The surface we are looking at is a patch of strands bordered by loops. The strands offer backbone groups and hydrophobic side chains, while the loops carry most of the charge. It belongs to a Cytophagales protein of the bacterial pre-peptidase C-terminal domain family, and our sequence may be just one domain of it.

The target: MSWFHPSPTPVTNAPCSAKQIVRKGISSLPKGFTFLKGYPVNGLGGKKKKIEYSYILSRNSKYLISLARKGRKNEGLKITLLNSRKKAIATSYVEGKYYDAIQYTCQRTGIYYIRFTYDTKKTSDYCSGGVLSFRR

Our starting binder, an antibody Fv: VH: EVQLVESGGGLVQPGGSLRLSCAASGFTFDVDAYHWVRQAPGKGLEWVAYINPDEGSTSYADSVKGRFTISADTSKNTAYLQMNSLRAEDTAVYYCARGLPGPGNGFAMHYWGQGTLVTVSS VL: DIQMTQSPSSLSASVGDRVTITCRASQSDINDLAWYQQKPGKAPKLLIYSLGILKSGVPSRFSGSRSGTDFTLTISSLQPEDFATYYCQQGYNFRVTFGQGTKVEIK

This is the structural model for those sequences.
């Protein structure tokens, strides 16, 4: 014996406003860090798990790449910083734990890649922002 | 399994030269940088040198700058320390070490070899 | 270069004691500090790195903390296997410095 029970009401999710989340991240920068670039990190409900941007970093400058999310939950979203040969040189996912930032002192001026990666097994929140800032 | 094996240690007279090797194996993840760290008998740890072949960067402790040269052959997964103009105070166990990427520059040393002894003595 | 002044140089403690070891940096913008354990005749073993990250396999009785230029390694309840020498280490501007070490001995 079986019967079908339809859903009682449609469930709608608010659209991803990654730009608003980035602005929140900018306002939360630590003292002494100057804003450089904001990155929308829209995972499209889990369909886009990897979002990558590039930036030219300068030797001896100290960079902060931080995450912004509405609930301050960083689980299931990591930052990977890659050099010009696409090798990972820093990551916010270490020893099975998620951190909300990378801090990197640049040793060589050149192009770097900032990769945001969702783990769909660990999060259902695919609307995030990244913020690049620096200090001397 | 991850392994770092140092070799090339031995007895050498002051003013002499020696080349240490660090053979890396078993790394299944991207790890580019090598460190040399030494420990004189009964003393603490002293960092010696760093190389990241992918970034084209090296760094040396002031105590060895101009006398020691770190290099790497990525095709052989091996780093080297060329030690010239050796002095009695260079007598130590020399360790090779490597670190995983972390939320910073990753200078923590997750993996260490067992060390090779260098004795500089008349 | 940044100097790391480690204190005490040695201490005696009993199993079950809470032990603290401090490293003081000569400047205030250190963001990456590691702690190592070394037993005689062995290579150092990484315990804690980068903002207090506990390396996989290290017991949770080990923790790291910071107050300004003071960095502290804490062992909340000392065990027999914890009698060793401990070193702090920083890597600012691609130059690495160790503290001079702290020997933890059985009381």
């Amino acid at each position: 014996m079986s019967w079908f029970h339809p859903s009682p009401t449609p469930v709608t999710n608010a659209p991803c406003s990654a730009k608003q989340i980035v602005r929140k991240g900018i306002s939360s920068l630590p003292k002494g860090f100057t804003f450089l670039k904001g990155y929308p990190v829209n995972g499209l409900g889990g369909k886009k798990k990897k979002i990558e941007y590039s930036y030219i970093l300068s030797r001896n400058s100290k960079y902060l790449i931080s995450l912004a999310r509405k609930g301050r939950k960083n689980e299931g979203l990591k930052i990977t910083l890659l050099n010009s040969r696409k090798k990972a040189i820093a990551t916010s996912y270490v020893e099975g734990k998620y951190y909300d930032a990378i801090q990197y002192t640049c040793q060589r001026t050149g192009i770097y890649y900032i990769r945001f990666t969702y783990d769909t097994k660990k999060t259902s929140d695919y609307c995030s922002g990244g913020v690049l800032s620096f200090r001397r | 399994e991850v392994q770092l094996v140092e070799s090339g240690g031995g007895l050498v007279q002051p003013g002499g030269s020696l080349r240490l090797s660090c053979a890396a194996s078993g790394f299944t993840f991207d790890v580019d940088a090598y460190h040399w760290v030494r420990q004189a008998p009964g003393k603490g740890l002293e960092w010696v040198a760093y190389i990241n072949p992918d970034e084209g960067s090296t760094s040396y402790a002031d105590s060895v700058k101009g006398r020691f040269t770190i290099s790497a052959d990525t095709s052989k997964n091996t780093a080297y320390l060329q030690m010239n103009s050796l002095r009695a105070e260079d007598t130590a166990v020399y360790y090779c070490a490597r670190g995983l990427p972390g939320p910073g520059n990753g200078f923590a040393m997750h993996y260490w070899g067992q060390g090779t002894l260098v004795t500089v003595s008349s | 270069d940044i100097q790391m002044t480690q204190s005490p140089s040695s201490l005696s403690a009993s199993v079950g004691d809470r032990v603290t070891i401090t490293c003081r940096a000569s400047q205030s913008d250190i963001n990456d500090l590691a702690w190592y354990q070394q037993k005689p005749g062995k290579a150092p073993k990484l315990l804690i790195y980068s903002l207090g990250i506990l390396k996989s396999g290290v017991p949770s009785r080990f923790s790291g903390s910071r107050s300004g230029t003071d960095f502290t390694l804490t062992i909340s309840s000392l065990q027999p296997e914890d009698f060793a020498t401990y070193y702090c280490q920083q890597g600012y501007n691609f130059r690495v410095t160790f503290g001079q070490g702290t020997k933890v001995e059985i009381k």

Nothing here is measured in an experiment: the structures and the effects on binding are all computational predictions. Numbering runs sequentially along each chain, and binder residues are marked VH or VL. We compare each mutant with the parent sequence, meaning the best design so far.

## Mutant 1: VH G102T

We begin in CDR-H3 with VH G102T. The glycine makes a backbone-to-backbone hydrogen bond with target T91. The replacement is predicted to be damaging, and the model finds no reliable pose. Threonine could in principle keep that bond, so the cause is unclear; perhaps its hydroxyl is poorly suited to the neighbourhood of target V94.

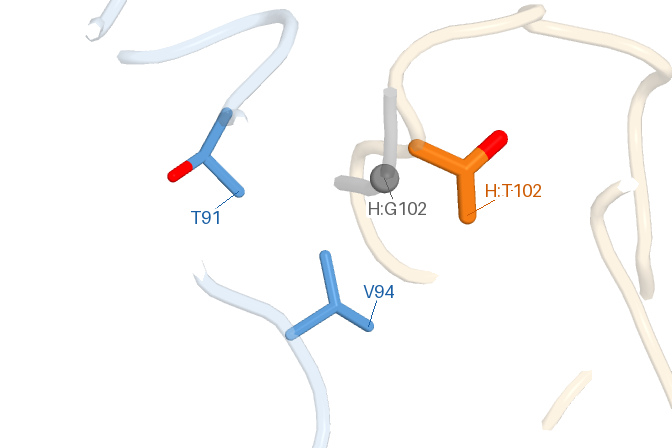
VH G102T laid onto the parent's pose near target T91 and V94, with the old side chain gray, the new one orange and target residues blue. Only one of the repeated predictions is pictured each time, with dashes for its possible hydrogen bonds; the description keeps to bonds found in a majority of the models.

## Mutant 2: VH P101W and G102N

Now we pair VH P101W with VH G102N. The proline rests against target I89 and A90, next to the glycine that bonds to T91. This mutant is much less likely to bind, by the model, and its placement is uncertain. Tryptophan may crowd the strand, or asparagine may be too polar here; we cannot separate the two.

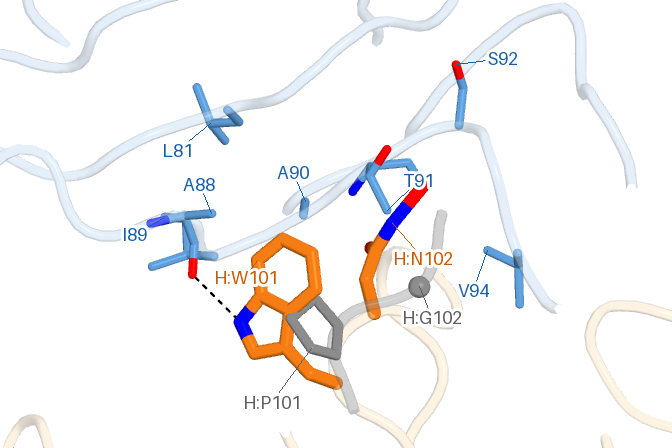
VH P101W and G102N beside target I89, A90, T91 and V94.

## Mutant 3: VH Y50K and G104D

VH Y50K changes a CDR-H2 tyrosine that only grazes target Q107. With it comes VH G104D, at a CDR-H3 glycine in light contact with target I89, A90 and Q103. The pair comes out far behind in the prediction, with no dependable pose. Either new charge might be hard to accommodate, or the loop may need glycine's flexibility.

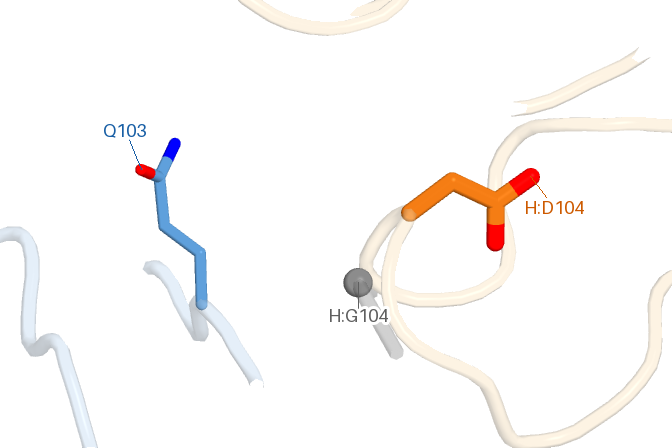
VH G104D near target Q103.

## Mutant 4: VL Y49W

Over on the light chain, we try VL Y49W. This framework tyrosine lies against target V94 and E95 and hydrogen-bonds to E95. The replacement is expected to reduce affinity sharply. We get no trustworthy complex to inspect, but the larger double ring plausibly fits badly against this target loop.

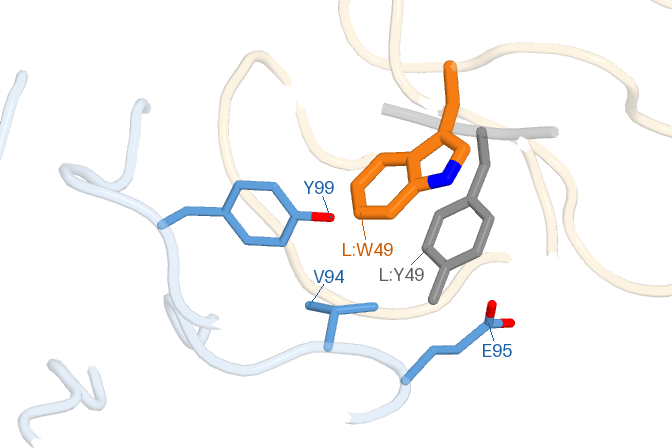
VL Y49W with target V94, E95 and Y99.

## Mutant 5: VL I53F

Close by, in CDR-L2, is VL I53F. The isoleucine nestles against target V94, E95 and Y99. The mutant is expected to be a weaker binder, and again the pose is unresolved. Both side chains are hydrophobic, so shape is the likely issue: a flat ring may not fit where a compact branched chain does.

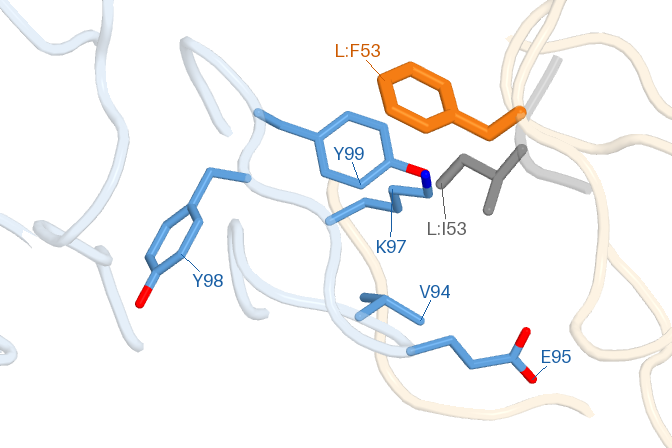
VL I53F near target V94, E95 and Y99.

## Mutant 6: VH D32E

VH D32E lengthens a CDR-H1 aspartate that has no persistent contact with the target. It is predicted to be tolerated, with essentially no change, and we keep the parent sequence. The glutamate just brushes target A88 and I89. Presumably it gains reach but finds no partner for its negative charge.

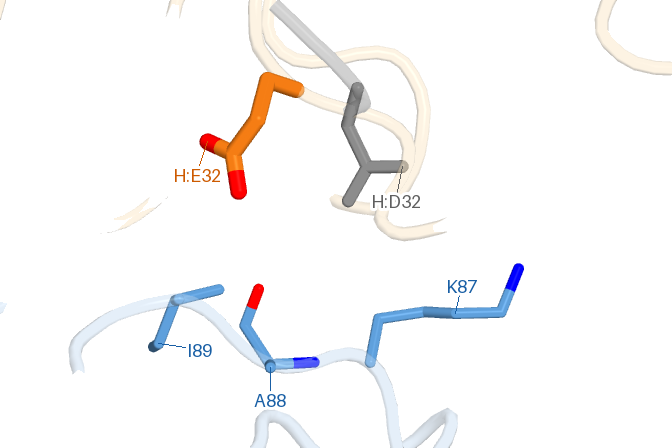
VH D32E near target K87, A88 and I89.

## Mutant 7: VH P101Y

We return to the proline that lies on target I89 and A90, this time with VH P101Y alone. In the prediction it falls far behind, and no convincing pose emerges. Together with the tryptophan mutant, this suggests that a large aromatic ring is awkward against this strand.

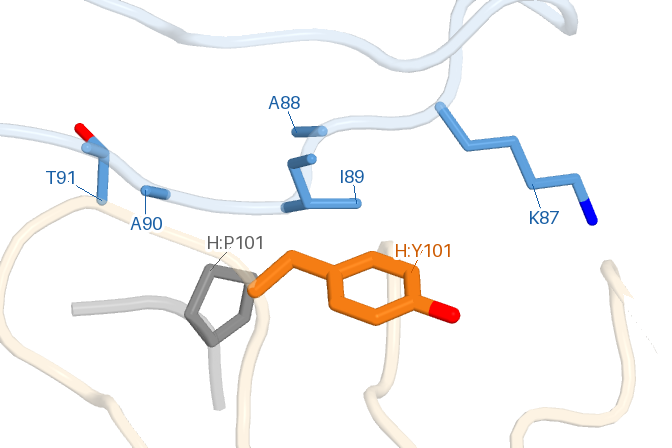
VH P101Y laid onto the parent's pose, beside target A88, I89, A90 and T91.

## Mutant 8: VH D32R

VH D32R reverses the charge of that unengaged CDR-H1 aspartate. This is predicted to be advantageous, and the mutant becomes our parent sequence.

The arginine lies against target I89 and hydrogen-bonds to its backbone. Arginine is long and can donate a hydrogen bond to a backbone carbonyl, which neither acidic residue normally can; that probably explains the gain. It comes despite the loss of the VH D54 salt bridge to target K87 and the VL N31 hydrogen bond to target Q103.

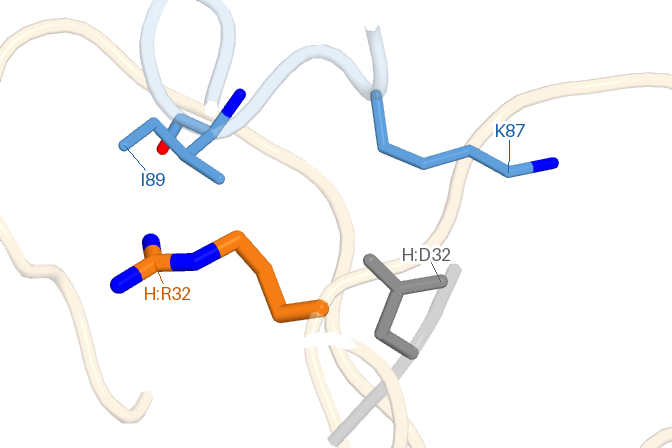
VH D32R with target K87 and I89.

## Mutant 9: VH S57R

Next comes VH S57R, at a CDR-H2 serine with no lasting target contact in the current parent. The model makes this mutant much less likely to bind.

Yet the arginine hydrogen-bonds to target N60 and leans on Q107, and the VH D54 salt bridge to target K87 returns. The likely trouble is that the new positive charge sits close to target R59. VH R32 also loses its packing against target I89. Added contacts need not make up for an unfavorable neighbour.

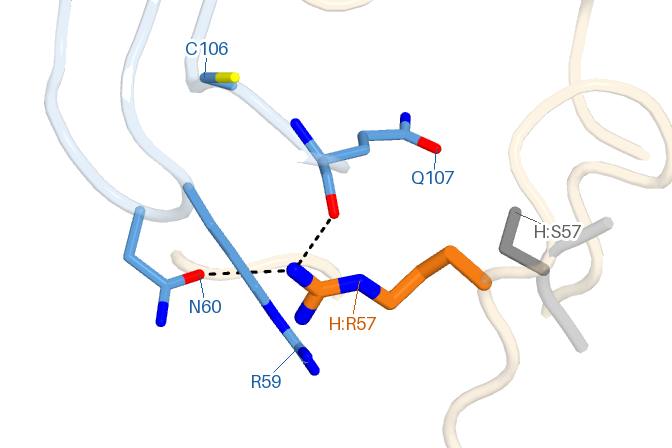
VH S57R among target R59, N60 and Q107.

## Mutant 10: VH P101L and VL K55R

Here we combine VH P101L, at the proline now resting on target A90, with VL K55R, at a CDR-L2 lysine that only skims target E95. The combination is expected to enhance affinity, and we carry both replacements forward.

The leucine settles against target A88 and I89, and the arginine forms a salt bridge with E95. A flexible aliphatic chain may fit this strand better than the aromatic rings, and arginine's broad charged tip suits a carboxylate. Either replacement, or both, could be responsible.

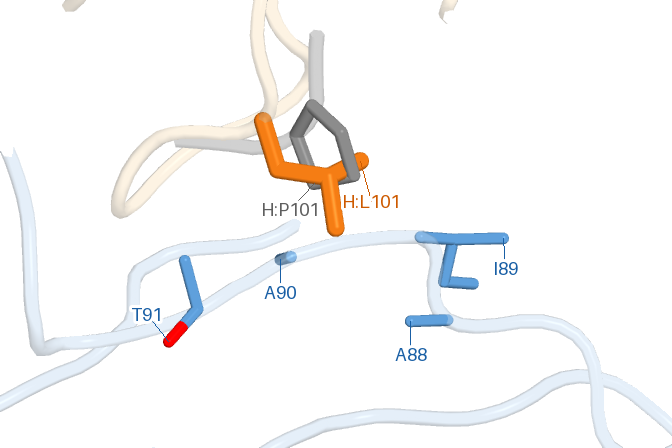
VH P101L beside target A88, I89, A90 and T91.

## Mutant 11: VH G99S and G102I

Two CDR-H3 glycines change together, through VH G99S and VH G102I. The first has no regular target contact, and the second makes the backbone bond to target T91. This mutant comes out ahead in the prediction and takes over as the parent sequence.

The serine stays clear of the target, and the isoleucine preserves the backbone bond. VH P103 gains packing against target Y99 and I102, and VH E55 gains a salt bridge to target R85. Meanwhile VL D29 loses its packing and salt bridge with target K62, and VL Y49 its hydrogen bond to target E95.

So glycine is not required at VH 102. A nonpolar side chain may suit it better than threonine or asparagine, although the serine and the changed parent could also matter.

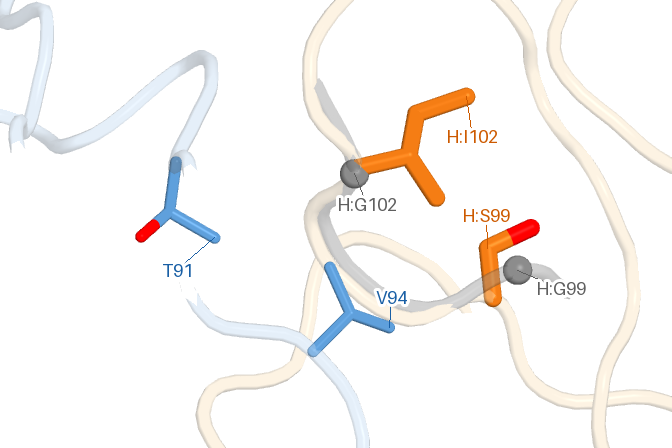
VH G102I and G99S, with target T91 and V94.

## Mutant 12: VL D29I

VL D29I replaces a CDR-L1 aspartate that now makes only glancing contact with target K62. It is predicted to be severely damaging, leaving no reliable pose. So faint a contact hardly explains that. The charge may still attract the lysine from a distance, or the aspartate may help shape its own loop.

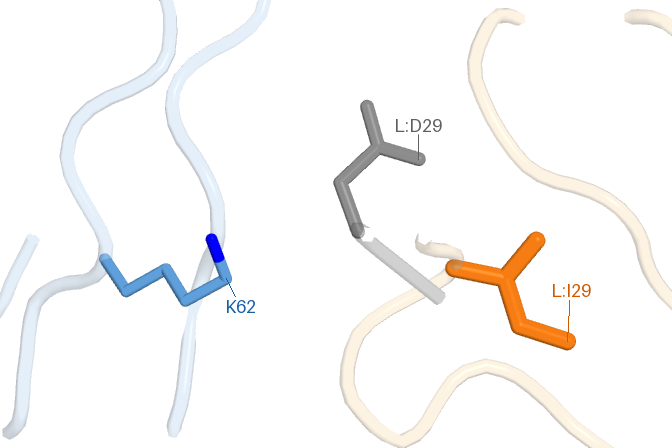
VL D29I laid onto the parent's pose near target K62.

## Mutant 13: VH P103V

With VH P103V we alter a CDR-H3 proline that sits against target V94, Y99 and I102 and shares a backbone hydrogen bond with Q103. We expect a much weaker binder from the model, which cannot place it with confidence. Valine is similar in size and also nonpolar, so the proline ring probably matters for holding the backbone in position.

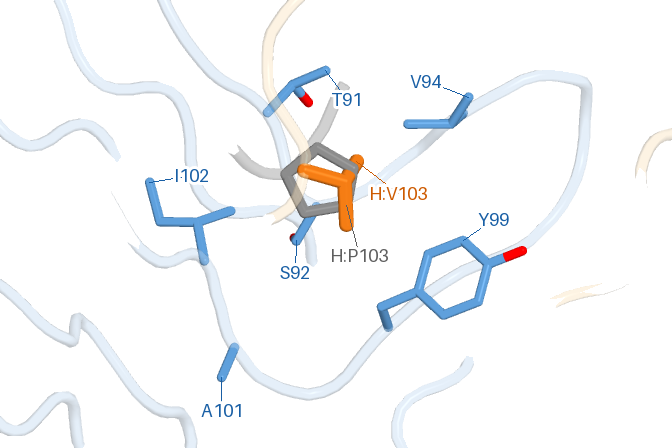
VH P103V among target V94, Y99 and I102.

## Mutant 14: VH G56D and VL I30D

We add two aspartates, VH G56D in CDR-H2 and VL I30D in CDR-L1. Neither original residue keeps a contact with the target. Together, the replacements are expected to reduce affinity greatly.

VH D56 makes a salt bridge with target R85, but VH E55 loses its own bridge to R85 and its hydrogen bond to target N83. VL D30 makes no stable contact, and VL N31 loses a hydrogen bond to target T105. The new acid on VH may simply displace its neighbour, though either replacement could also distort its loop.

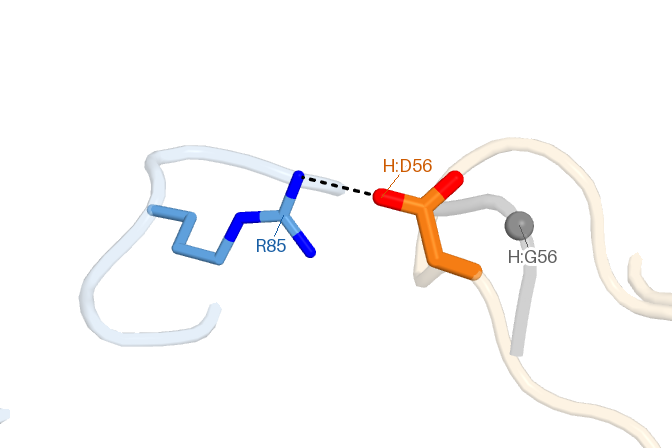
VH G56D with target R85.

## Mutant 15: VH R32F and D54R

VH R32F replaces the arginine bonded to the backbone of target I89, while VH D54R changes a CDR-H2 aspartate that lightly touches target K87. The mutant lands far behind in the prediction, without a credible pose. Phenylalanine's side chain cannot make that hydrogen bond, and the new arginine may be repelled by K87. Both could contribute.

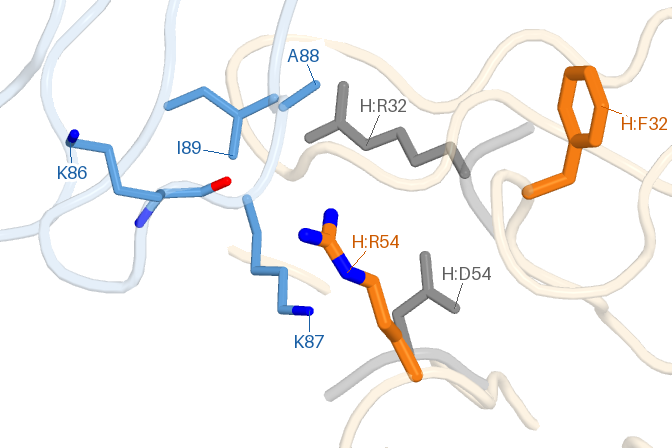
VH D54R and R32F laid onto the parent's pose, near target K87 and I89.

## What this target wants

Our best design is mutant 11, which carries VH D32R, G99S, P101L and G102I, plus VL K55R. It is predicted to be a much stronger binder than the starting design, and its interface is modelled with confidence.

Its sequence: VH: EVQLVESGGGLVQPGGSLRLSCAASGFTFDVRAYHWVRQAPGKGLEWVAYINPDEGSTSYADSVKGRFTISADTSKNTAYLQMNSLRAEDTAVYYCARSLLIPGNGFAMHYWGQGTLVTVSS VL: DIQMTQSPSSLSASVGDRVTITCRASQSDINDLAWYQQKPGKAPKLLIYSLGILRSGVPSRFSGSRSGTDFTLTISSLQPEDFATYYCQQGYNFRVTFGQGTKVEIK

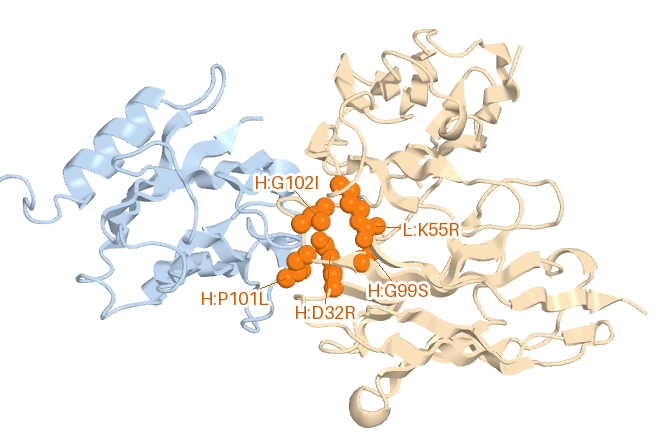
The whole final complex, with the target pale blue, the binder pale orange and the side chains that differ from the start as orange spheres.

At the centre, the predictions favor a CDR-H3 that bonds to the target's strands through the backbone, with VH I102 meeting target T91 and VH P103 meeting target Q103. They favor nonpolar, nonaromatic side chains here: leucine at VH 101 against target A88, I89 and T91, isoleucine at VH 102, and proline at VH 103 against target V94, Y99 and I102. VH N105, never varied, adds a bond to the backbone of target T105.

Around that centre, they favor a long hydrogen-bond donor at VH 32 for the backbone of target I89, a compact hydrophobic residue at VL 53 for target Y99, and well-matched charges. VH E55 pairs with target R85, and VL R55 pairs with target E95, which also contacts VH F29, L100, H110 and Y111. Of the five retained replacements, only VH D32R is tested alone.

The predictions argue against large rings at VH 101 and VL 53, tryptophan at VL 49, and a positive charge near target R59. They also caution, less clearly, against polar side chains at VH 102 and a second acid beside VH E55. And they favor keeping VH P103 and VL D29, even though the aspartate scarcely reaches the target.